# Substitutions in a minibinder against a HEPN domain protein

The binder covered a strongly basic surface of a HEPN domain protein from Methanococcus voltae, where lysines and arginines lay along a helix and spread onto a neighbouring loop and strand. Every structure and binding effect described here was computed, not measured.

Target sequence: MMFMITNYFDNEKELNYKLRKYKREKVIGKFSNAKTLVGAHIEKTNHNLEFVNHLMEDEDSEFNDWKITGLYYAVYHASLALVCLKGYISKNHTATLLFLIKYYSDKLNSDDIYFIDELALNKEDLLFYADLKAERQKASYSTTLNFSNKTVEELRFKSLEYINKVEEIIENSKKVSNNLIK

Starting binder, 72 residues: MKEKLLKFGEEYGEENEDFSEEIYKEFIELVAQGGDNGYDEEEFIEDVKELAKDYADEEPKFFEEVMEIVEQ

The two are predicted to dock like this:
């Protein structure tokens, strides 16, 4: 049976096992200053969105792969902000998504996690194609290397929806902390 | 707490021949990380509880004894 990361929503024991392993391996770690990095990650999210927005002003589809790469980094840094909000640091994509499933399942659903993973796969296809060109190898990648403007617009819309959701989670965390102090 | 849990795990594995080697290995590896930099005592205890709860169906006696140690 092929593994899909969203299967962890239905397999709590395996999720917990994988996250305990990531903690032992220091891929995920708790650091006393992690919460101070939330703002820095959101700044990186916004910088990547600005980059994509500038590229979108040119209706030429030549750089649609770079637009998707920029959307991925914007979404990934937003995800790292959520990890930091819980007092943790994460060093890789899979560990980050498992952390979100474990600790944010009340606010994020399988469509959110699937979307982040979909963006990552599109980015990896770009990097693989560039390597083949550098070695003068020709491959038939027509379905994954020519992203339509419509596809980019749809991915951008979903990215903004996700990022808005992240920002709401962060903002609501501030309100809860203030109420508990009162 | 690390020392208590290590001693328990080793003794339990010796005294309970049917205890899963996979669960034993995972438990010992987790407990060995106790006291590491950035791994505070509260988080460590919660991770130990989680491991025990995850295996409570397969190893109910192990689960109960771990919970007795960490909840004292």
């Amino acid at each position: 049976m092929m593994f899909m990361i969203t299967n962890y929503f239905d397999n709590e024991k395996e999720l917990n096992y994988k996250l305990r392993k990531y903690k032992r391996e220091k891929v995920i770690g708790k650091f006393s200053n992690a919460k101070t990095l939330v703002g820095a990650h959101i700044e990186k999210t916004n910088h990547n969105l600005e980059f994509v927005n500038h590229l979108m002003e040119d209706e030429d589809s030549e750089f649609n792969d770079w637009k998707i790469t920029g959307l991925y980094y914007a979404v990934y840094h937003a995800s790292l902000a959520l990890v930091c909000l819980k007092g943790y640091i994460s060093k890789n994509h899979t560990a980050t998504l498992l952390f979100l499933i474990k600790y944010y399942s009340d606010k994020l659903n399988s469509d959110d996690i699937y979307f982040i993973d979909e963006l990552a796969l599109n980015k990896e296809d770009l990097l693989f194609y560039a390597d083949l060109k550098a070695e003068r190898q020709k491959a038939s990648y027509s379905t994954t290397l020519n992203f339509s403007n419509k596809t980019v617009e749809e991915l951008r819309f979903k990215s903004l929806e996700y990022i808005n959701k992240v920002e709401e989670i962060i903002e609501n965390s501030k309100k809860v902390s203030n109420n508990l102090i009162k | 707490m690390k020392e208590k849990l290590l001693k328990f795990g080793e003794e339990y594995g010796e005294e309970n021949e049917d205890f899963s080697e996979e669960i034993y290995k995972e438990f010992i590896e987790l407990v060995a990380q106790g006291g590491d930099n950035g791994y505070d005592e509260e988080e460590f205890i919660e991770d130990v509880k989680e491991l025990a709860k995850d295996y409570a169906d397969e190893e109910p006696k192990f689960f109960e004894e771990v919970m007795e140690i960490v909840e004292q």

The target presented Lys13, Asn16, Tyr17, Arg20, Lys23, Arg24 and Lys102 on helices, Lys26 on a loop, and Lys30 and Tyr88 on strands. The binder faced them with its second and third helices and the connecting loop. Each trial altered the best design so far, the incumbent, and was judged against it.

## Trial 1: D54S/Y55R

On the binder's third helix, Asp54 formed a salt bridge with target Arg20 and hydrogen bonds with Asn16 and Lys13, the latter through backbone. Its neighbour Tyr55 grazed target Tyr17 and Arg20. The D54S/Y55R variant was predicted to bind far worse, and no reliable complex emerged. Removing an acid while adding a base probably suited this positive surface poorly, though the two effects could not be separated.

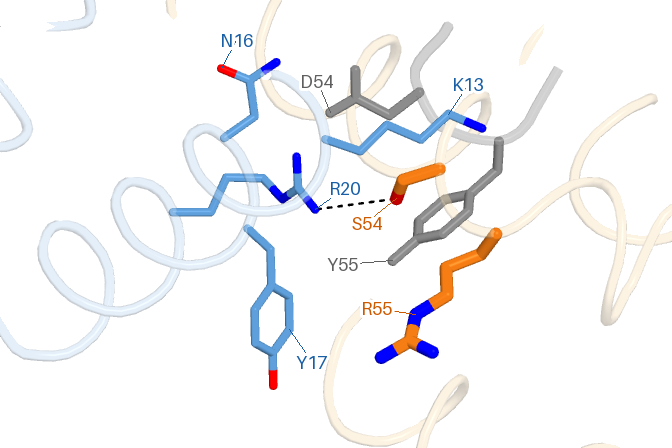
D54S/Y55R near target Lys13, Asn16, Tyr17 and Arg20, with old side chains gray, new ones orange and target residues blue. Only one of the repeated predictions is pictured each time, with dashes for its possible hydrogen bonds; the discussion ignores those that don't recur across predictions.

## Trial 2: L30Y/E58W

Binder Leu30, on the second helix, lightly touched target Arg20, while Glu58, on the third, paired with target Lys13. In this binder, L30Y/E58W sharply reduced predicted binding and left the placement uncertain. Aromatic bulk, the lost charge or both may have been responsible.

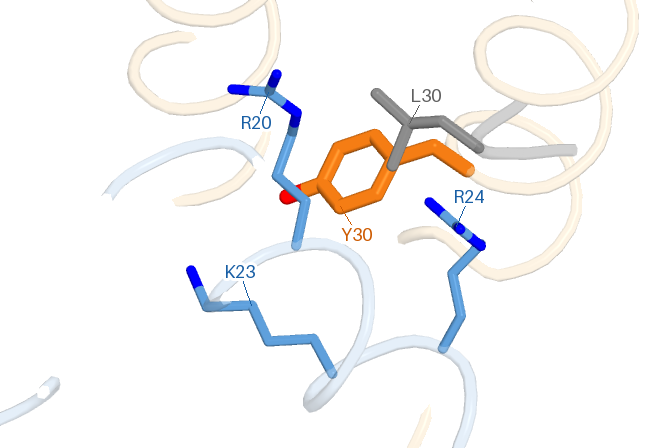
L30Y beside target Arg20, Lys23 and Arg24.

## Trial 3: Y55W

Binder Tyr55 made only glancing contact with target Tyr17 and Arg20. With Y55W, the modelled association seemed to improve, and the variant became the incumbent. The tryptophan merely brushed target Lys13, while binder Glu43 gained packing against target Lys23. Such sparse contacts did not explain the gain; the larger ring may have acted indirectly.

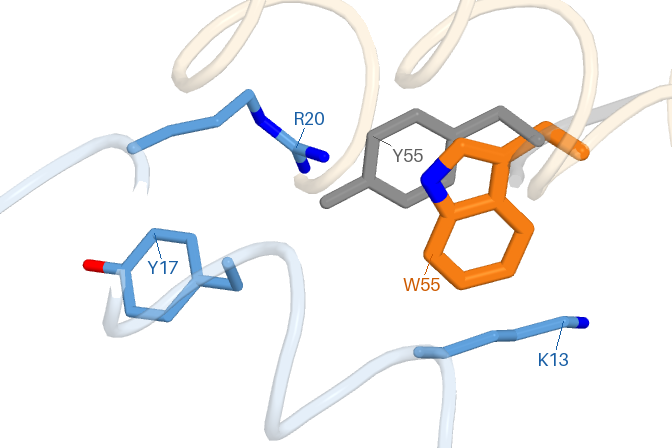
Y55W near target Lys13, Tyr17 and Arg20.

## Trial 4: E29A

Glu29, on the binder's second helix, had formed a salt bridge with target Arg24 at the start but only grazed it in the incumbent. The E29A variant was predicted to bind about as well and was not kept. Alanine grazed the same arginine, suggesting that this acid contributed little.

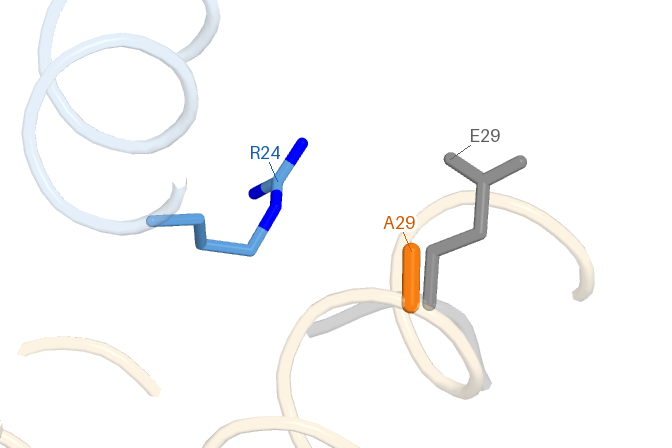
E29A beside target Arg24.

## Trial 5: E43D/D54R

Glu43, on the binder's third helix, packed against target Lys23 and Tyr88, with a salt bridge to the former and a hydrogen bond to the latter. Binder Asp54 engaged target Lys13, Asn16 and Arg20. E43D/D54R greatly weakened computed binding, leaving no dependable arrangement. Charge reversal beside Arg20 was the likelier cause, since E43D only shortened an acid, but this trial could not establish that.

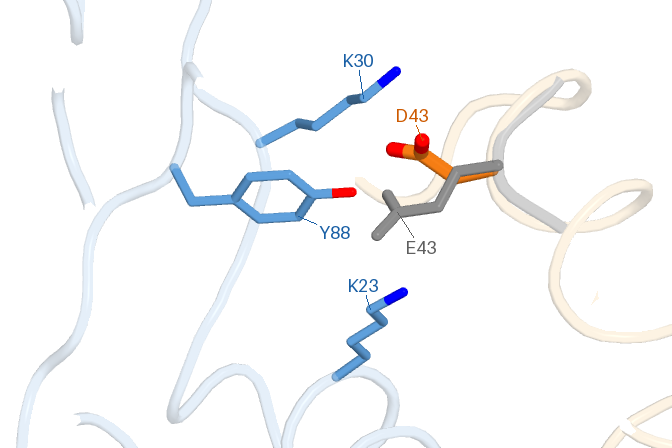
E43D near target Lys23, Lys30 and Tyr88, with the variant superimposed on the earlier design's pose.

## Trial 6: Y39R

Tyr39, in the binder's loop, had no lasting target contact. With Y39R, the predicted association seemed to hold, and the incumbent stayed. The arginine skimmed target Lys23 and Arg24. Binder Asn37 gained a hydrogen bond to the target's Arg24 backbone and packing against Lys26, while binder Glu43 lost its salt bridge. These changes may have offset one another.

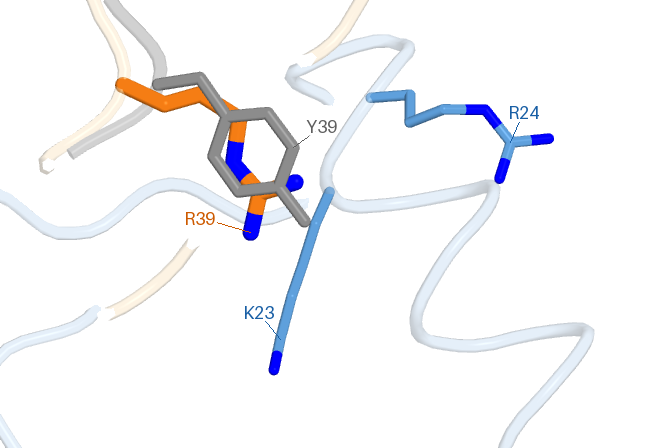
Y39R near target Lys23 and Arg24.

## Trial 7: E50S

Glu50, midway along the binder's third helix, rested against target Asn16 and formed salt bridges with Arg20 and Lys102. The E50S variant was predicted to bind worse. Serine retained only a hydrogen bond to Arg20, apparently lacking the charge and reach to join both basic residues.

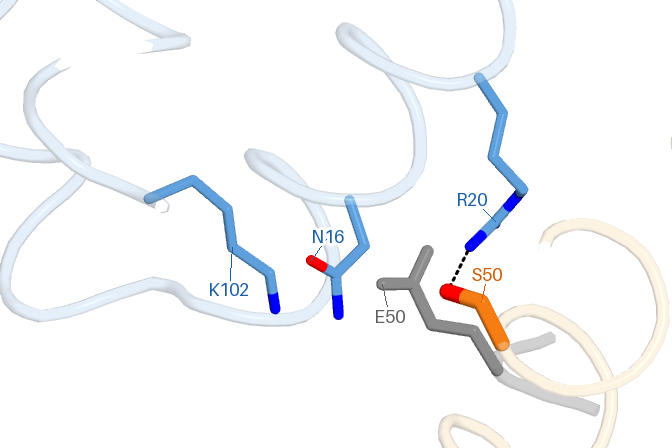
E50S among target Asn16, Arg20 and Lys102.

## Trial 8: Q33A/E50F

Gln33, on the binder's second helix, lay against target Arg24, and Glu50 linked target Arg20 and Lys102. In this binder, Q33A/E50F cut predicted binding severely, and no convincing complex formed. Phenylalanine could not supply salt bridges, consistent with the serine result, although trimming Gln33 may also have mattered.

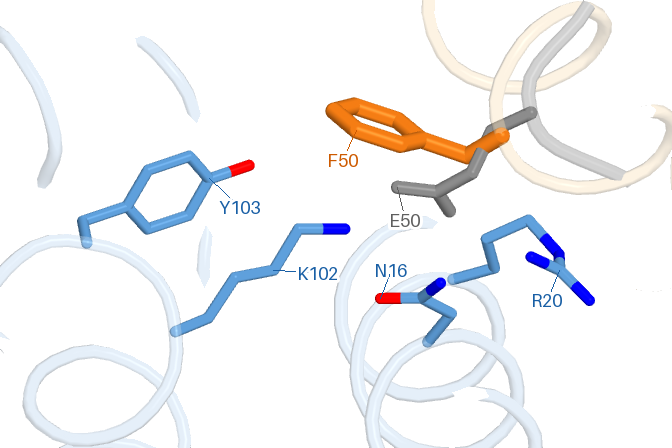
E50F near target Asn16, Arg20, Lys102 and Tyr103, with the variant overlaid on the earlier design's pose.

## Trial 9: E43Y/L51D

Binder Glu43 engaged target Lys23 and Tyr88, while Leu51, on the same helix, packed against target Arg20. With E43Y/L51D, the modelled association seemed to deteriorate drastically, with no trustworthy placement. Either the lost acid at 43 or the lost hydrophobic support at 51 could have explained it. Adding a negative charge near an arginine was evidently not sufficient.

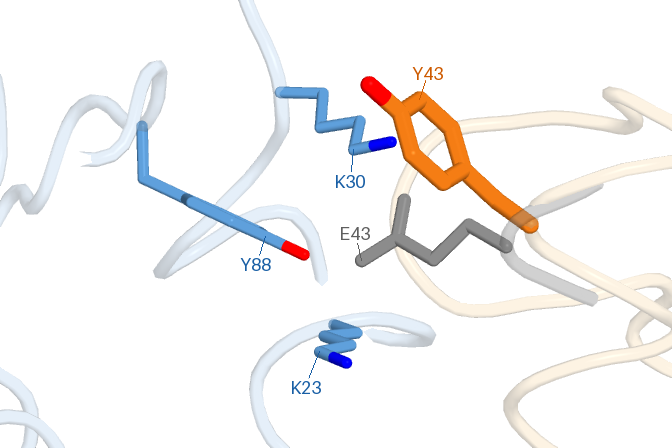
E43Y near target Lys23, Lys30 and Tyr88, with the variant placed on the earlier design's pose.

## Trial 10: L30I/D54L

In the incumbent, binder Leu30 leaned on target Arg24, and Asp54 made its polar contacts with target Lys13, Asn16 and Arg20. The L30I/D54L variant was predicted to bind far worse and had no well-defined position on the target. Leucine resembles aspartate in shape but lacks its charge and side-chain hydrogen bonding, making D54L the stronger suspect.

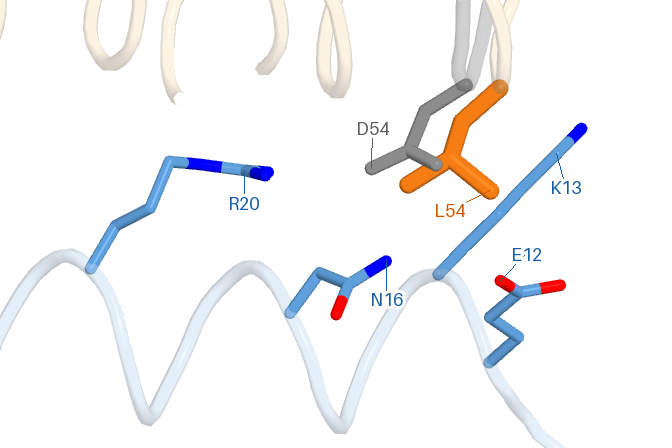
D54L near target Glu12, Lys13, Asn16 and Arg20.

## Trial 11: D47E

Asp47, on the binder's third helix, packed against target Arg20 and paired with Lys23. D47E reduced computed binding. Glutamate kept the salt bridge but lost the Arg20 packing, and binder Glu43 stopped packing against Lys23. With charge unchanged, the extra methylene probably disturbed a close fit.

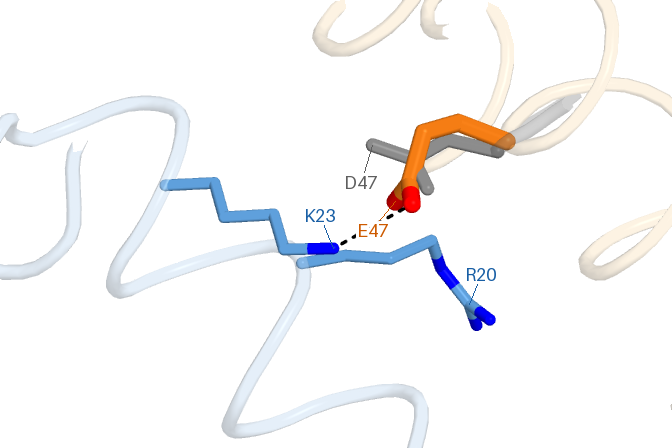
D47E beside target Arg20 and Lys23.

## Trial 12: E43D/D54F

Binder Glu43 contacted target Lys23 and Tyr88, while Asp54 sat among target Lys13, Asn16 and Arg20. With E43D/D54F, the predicted association seemed to deteriorate badly, and no credible complex was found. Every variant lacking Asp54 had fared this way, which implicated that residue, although each carried another substitution.

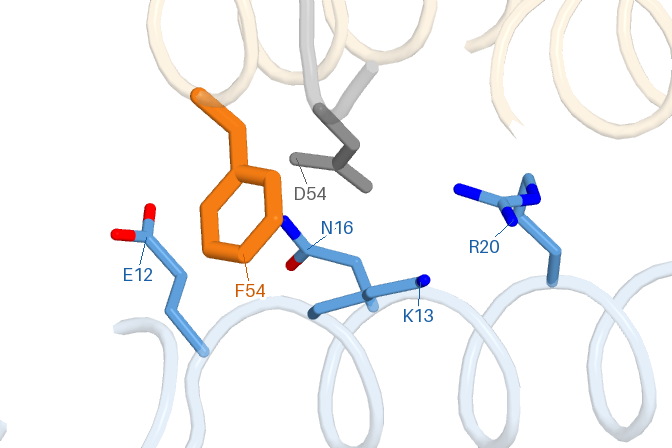
D54F near target Glu12, Lys13, Asn16 and Arg20.

## Trial 13: L51V/E58Q

Binder Leu51 supported target Arg20, and Glu58 formed a salt bridge with target Lys13. The L51V/E58Q variant was predicted to bind worse. Valine still packed against the arginine, but glutamine scarcely touched the lysine. The lost ion pair offered a plausible reason, though valine's smaller size and lower helix propensity may have contributed.

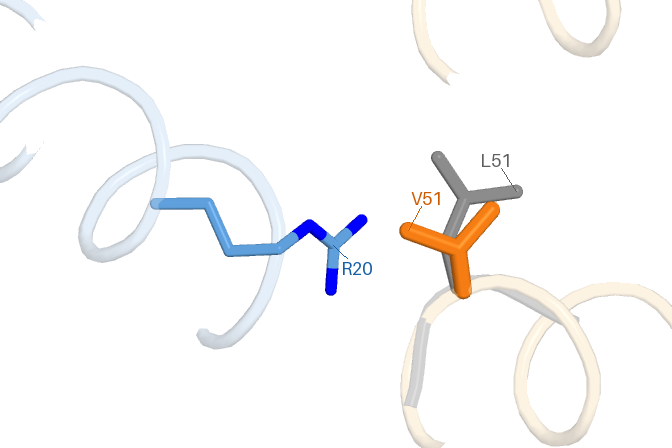
L51V beside target Arg20.

## Trial 14: I23V/E43D

Ile23, on the binder's second helix, made no persistent target contact, whereas Glu43 engaged target Lys23 and Tyr88. In this binder, I23V/E43D boosted predicted binding, and both substitutions were carried forward. Val23 likewise stayed clear of the target. Asp43 kept the glutamate's interactions and added packing against target Lys30, while binder Tyr39 settled against target Lys23 and Arg24.

The shorter acid may have allowed a closer approach, although I23V could have helped from within the binder. The result also pointed further toward position 54 as the problem in trials 5 and 12.

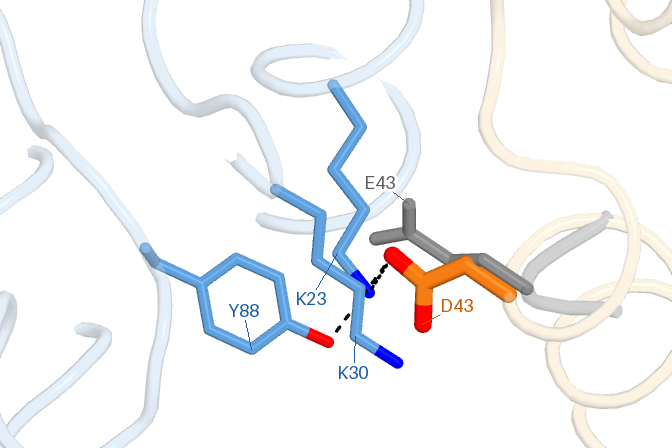
E43D among target Lys23, Lys30 and Tyr88.

## Trial 15: E50R

Binder Glu50 still touched target Asn16 and paired with Arg20 and Lys102. With E50R, the modelled association seemed to collapse, leaving no reliable placement. A positive side chain between two others probably replaced attraction with repulsion, which would explain why it cost more than neutral serine had.

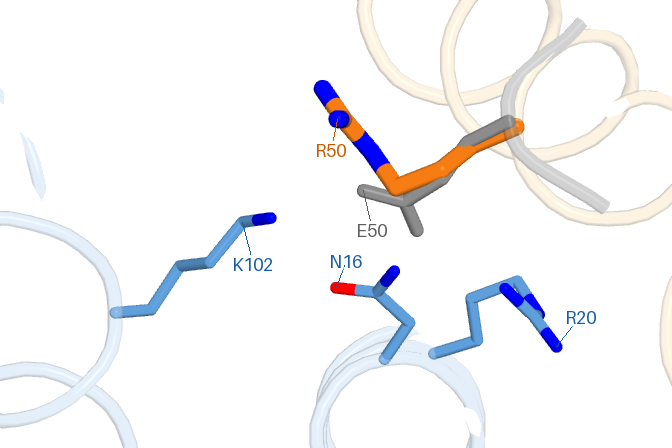
E50R near target Asn16, Arg20 and Lys102.

## Trial 16: L30I/N37D

Binder Leu30 packed against target Arg24, and Asn37, in the loop, made a backbone hydrogen bond with target Lys26. The L30I/N37D variant was predicted to bind better and became the incumbent. Isoleucine preserved the packing, while Asp37 had no steady target contact. New salt bridges joined binder Glu26, Asp36 and Glu46 to target Arg24, Lys26 and Lys30, respectively. Meanwhile, binder Asp40 lost its packing against Lys30, and Asp43 lost its salt bridge and hydrogen bond.

Added negative charge or a small shift in seating may have helped, but neither substitution was tested alone. The tolerance of Ile30 here reinforced the suspicion of D54L in trial 10.

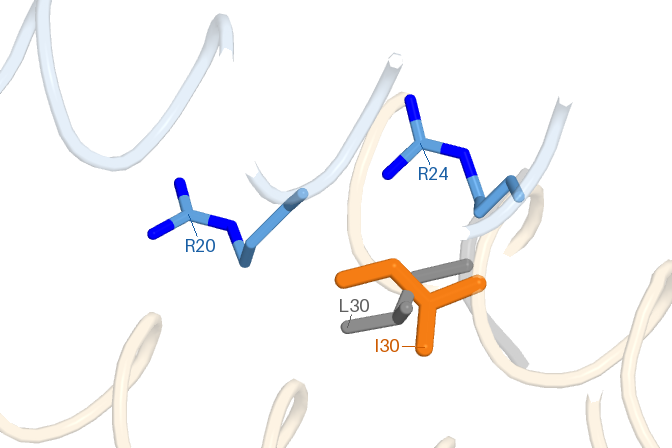
L30I beside target Arg20 and Arg24.

## The final design

The best design overall came from trial 16 and carried I23V/L30I/N37D/E43D/Y55W. It was predicted to bind far better than the starting binder, with a confidently modelled interface.

Final sequence: MKEKLLKFGEEYGEENEDFSEEVYKEFIEIVAQGGDDGYDEEDFIEDVKELAKDWADEEPKFFEEVMEIVEQ

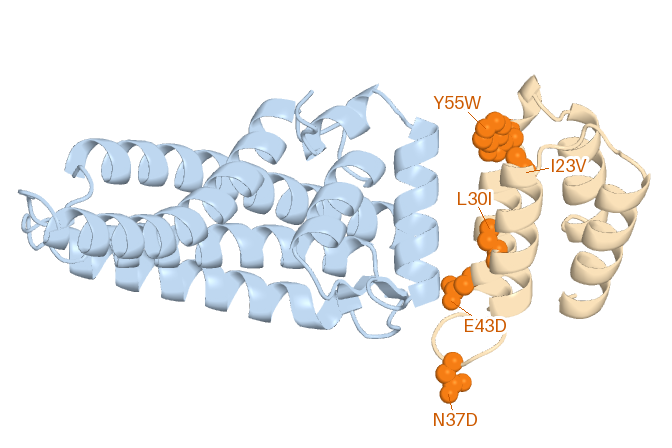
The final complex, with the target pale blue, the binder pale orange and side chains differing from the start as orange spheres.

## What this target wants from a binder

The predictions favored a stripe of acids along the binder's third helix. Glu50 linked target Arg20 and Lys102, Asp54 engaged Lys13, Asn16 and Arg20, and Asp47 met Arg20 and Lys23. The evidence was most direct at positions 47 and 50, which were varied alone. Binder Glu26, Glu29, Asp36, Glu46 and Glu58 supplied further salt bridges, though Glu29 appeared dispensable when tested.

Among these charges, the models favored packing against the target's long basic side chains: binder Leu51 on Arg20, Ile30 and Gln33 on Arg24, and Tyr39 on Lys23 and Arg24. Tryptophan was preferred to tyrosine at binder position 55, despite little direct contact.

The predictions argued against neutralizing or reversing the charge at binder positions 50 and 54, lengthening Asp47, and combinations that replaced interface acids with aromatic rings. A new positive charge was tolerated only at peripheral position 39.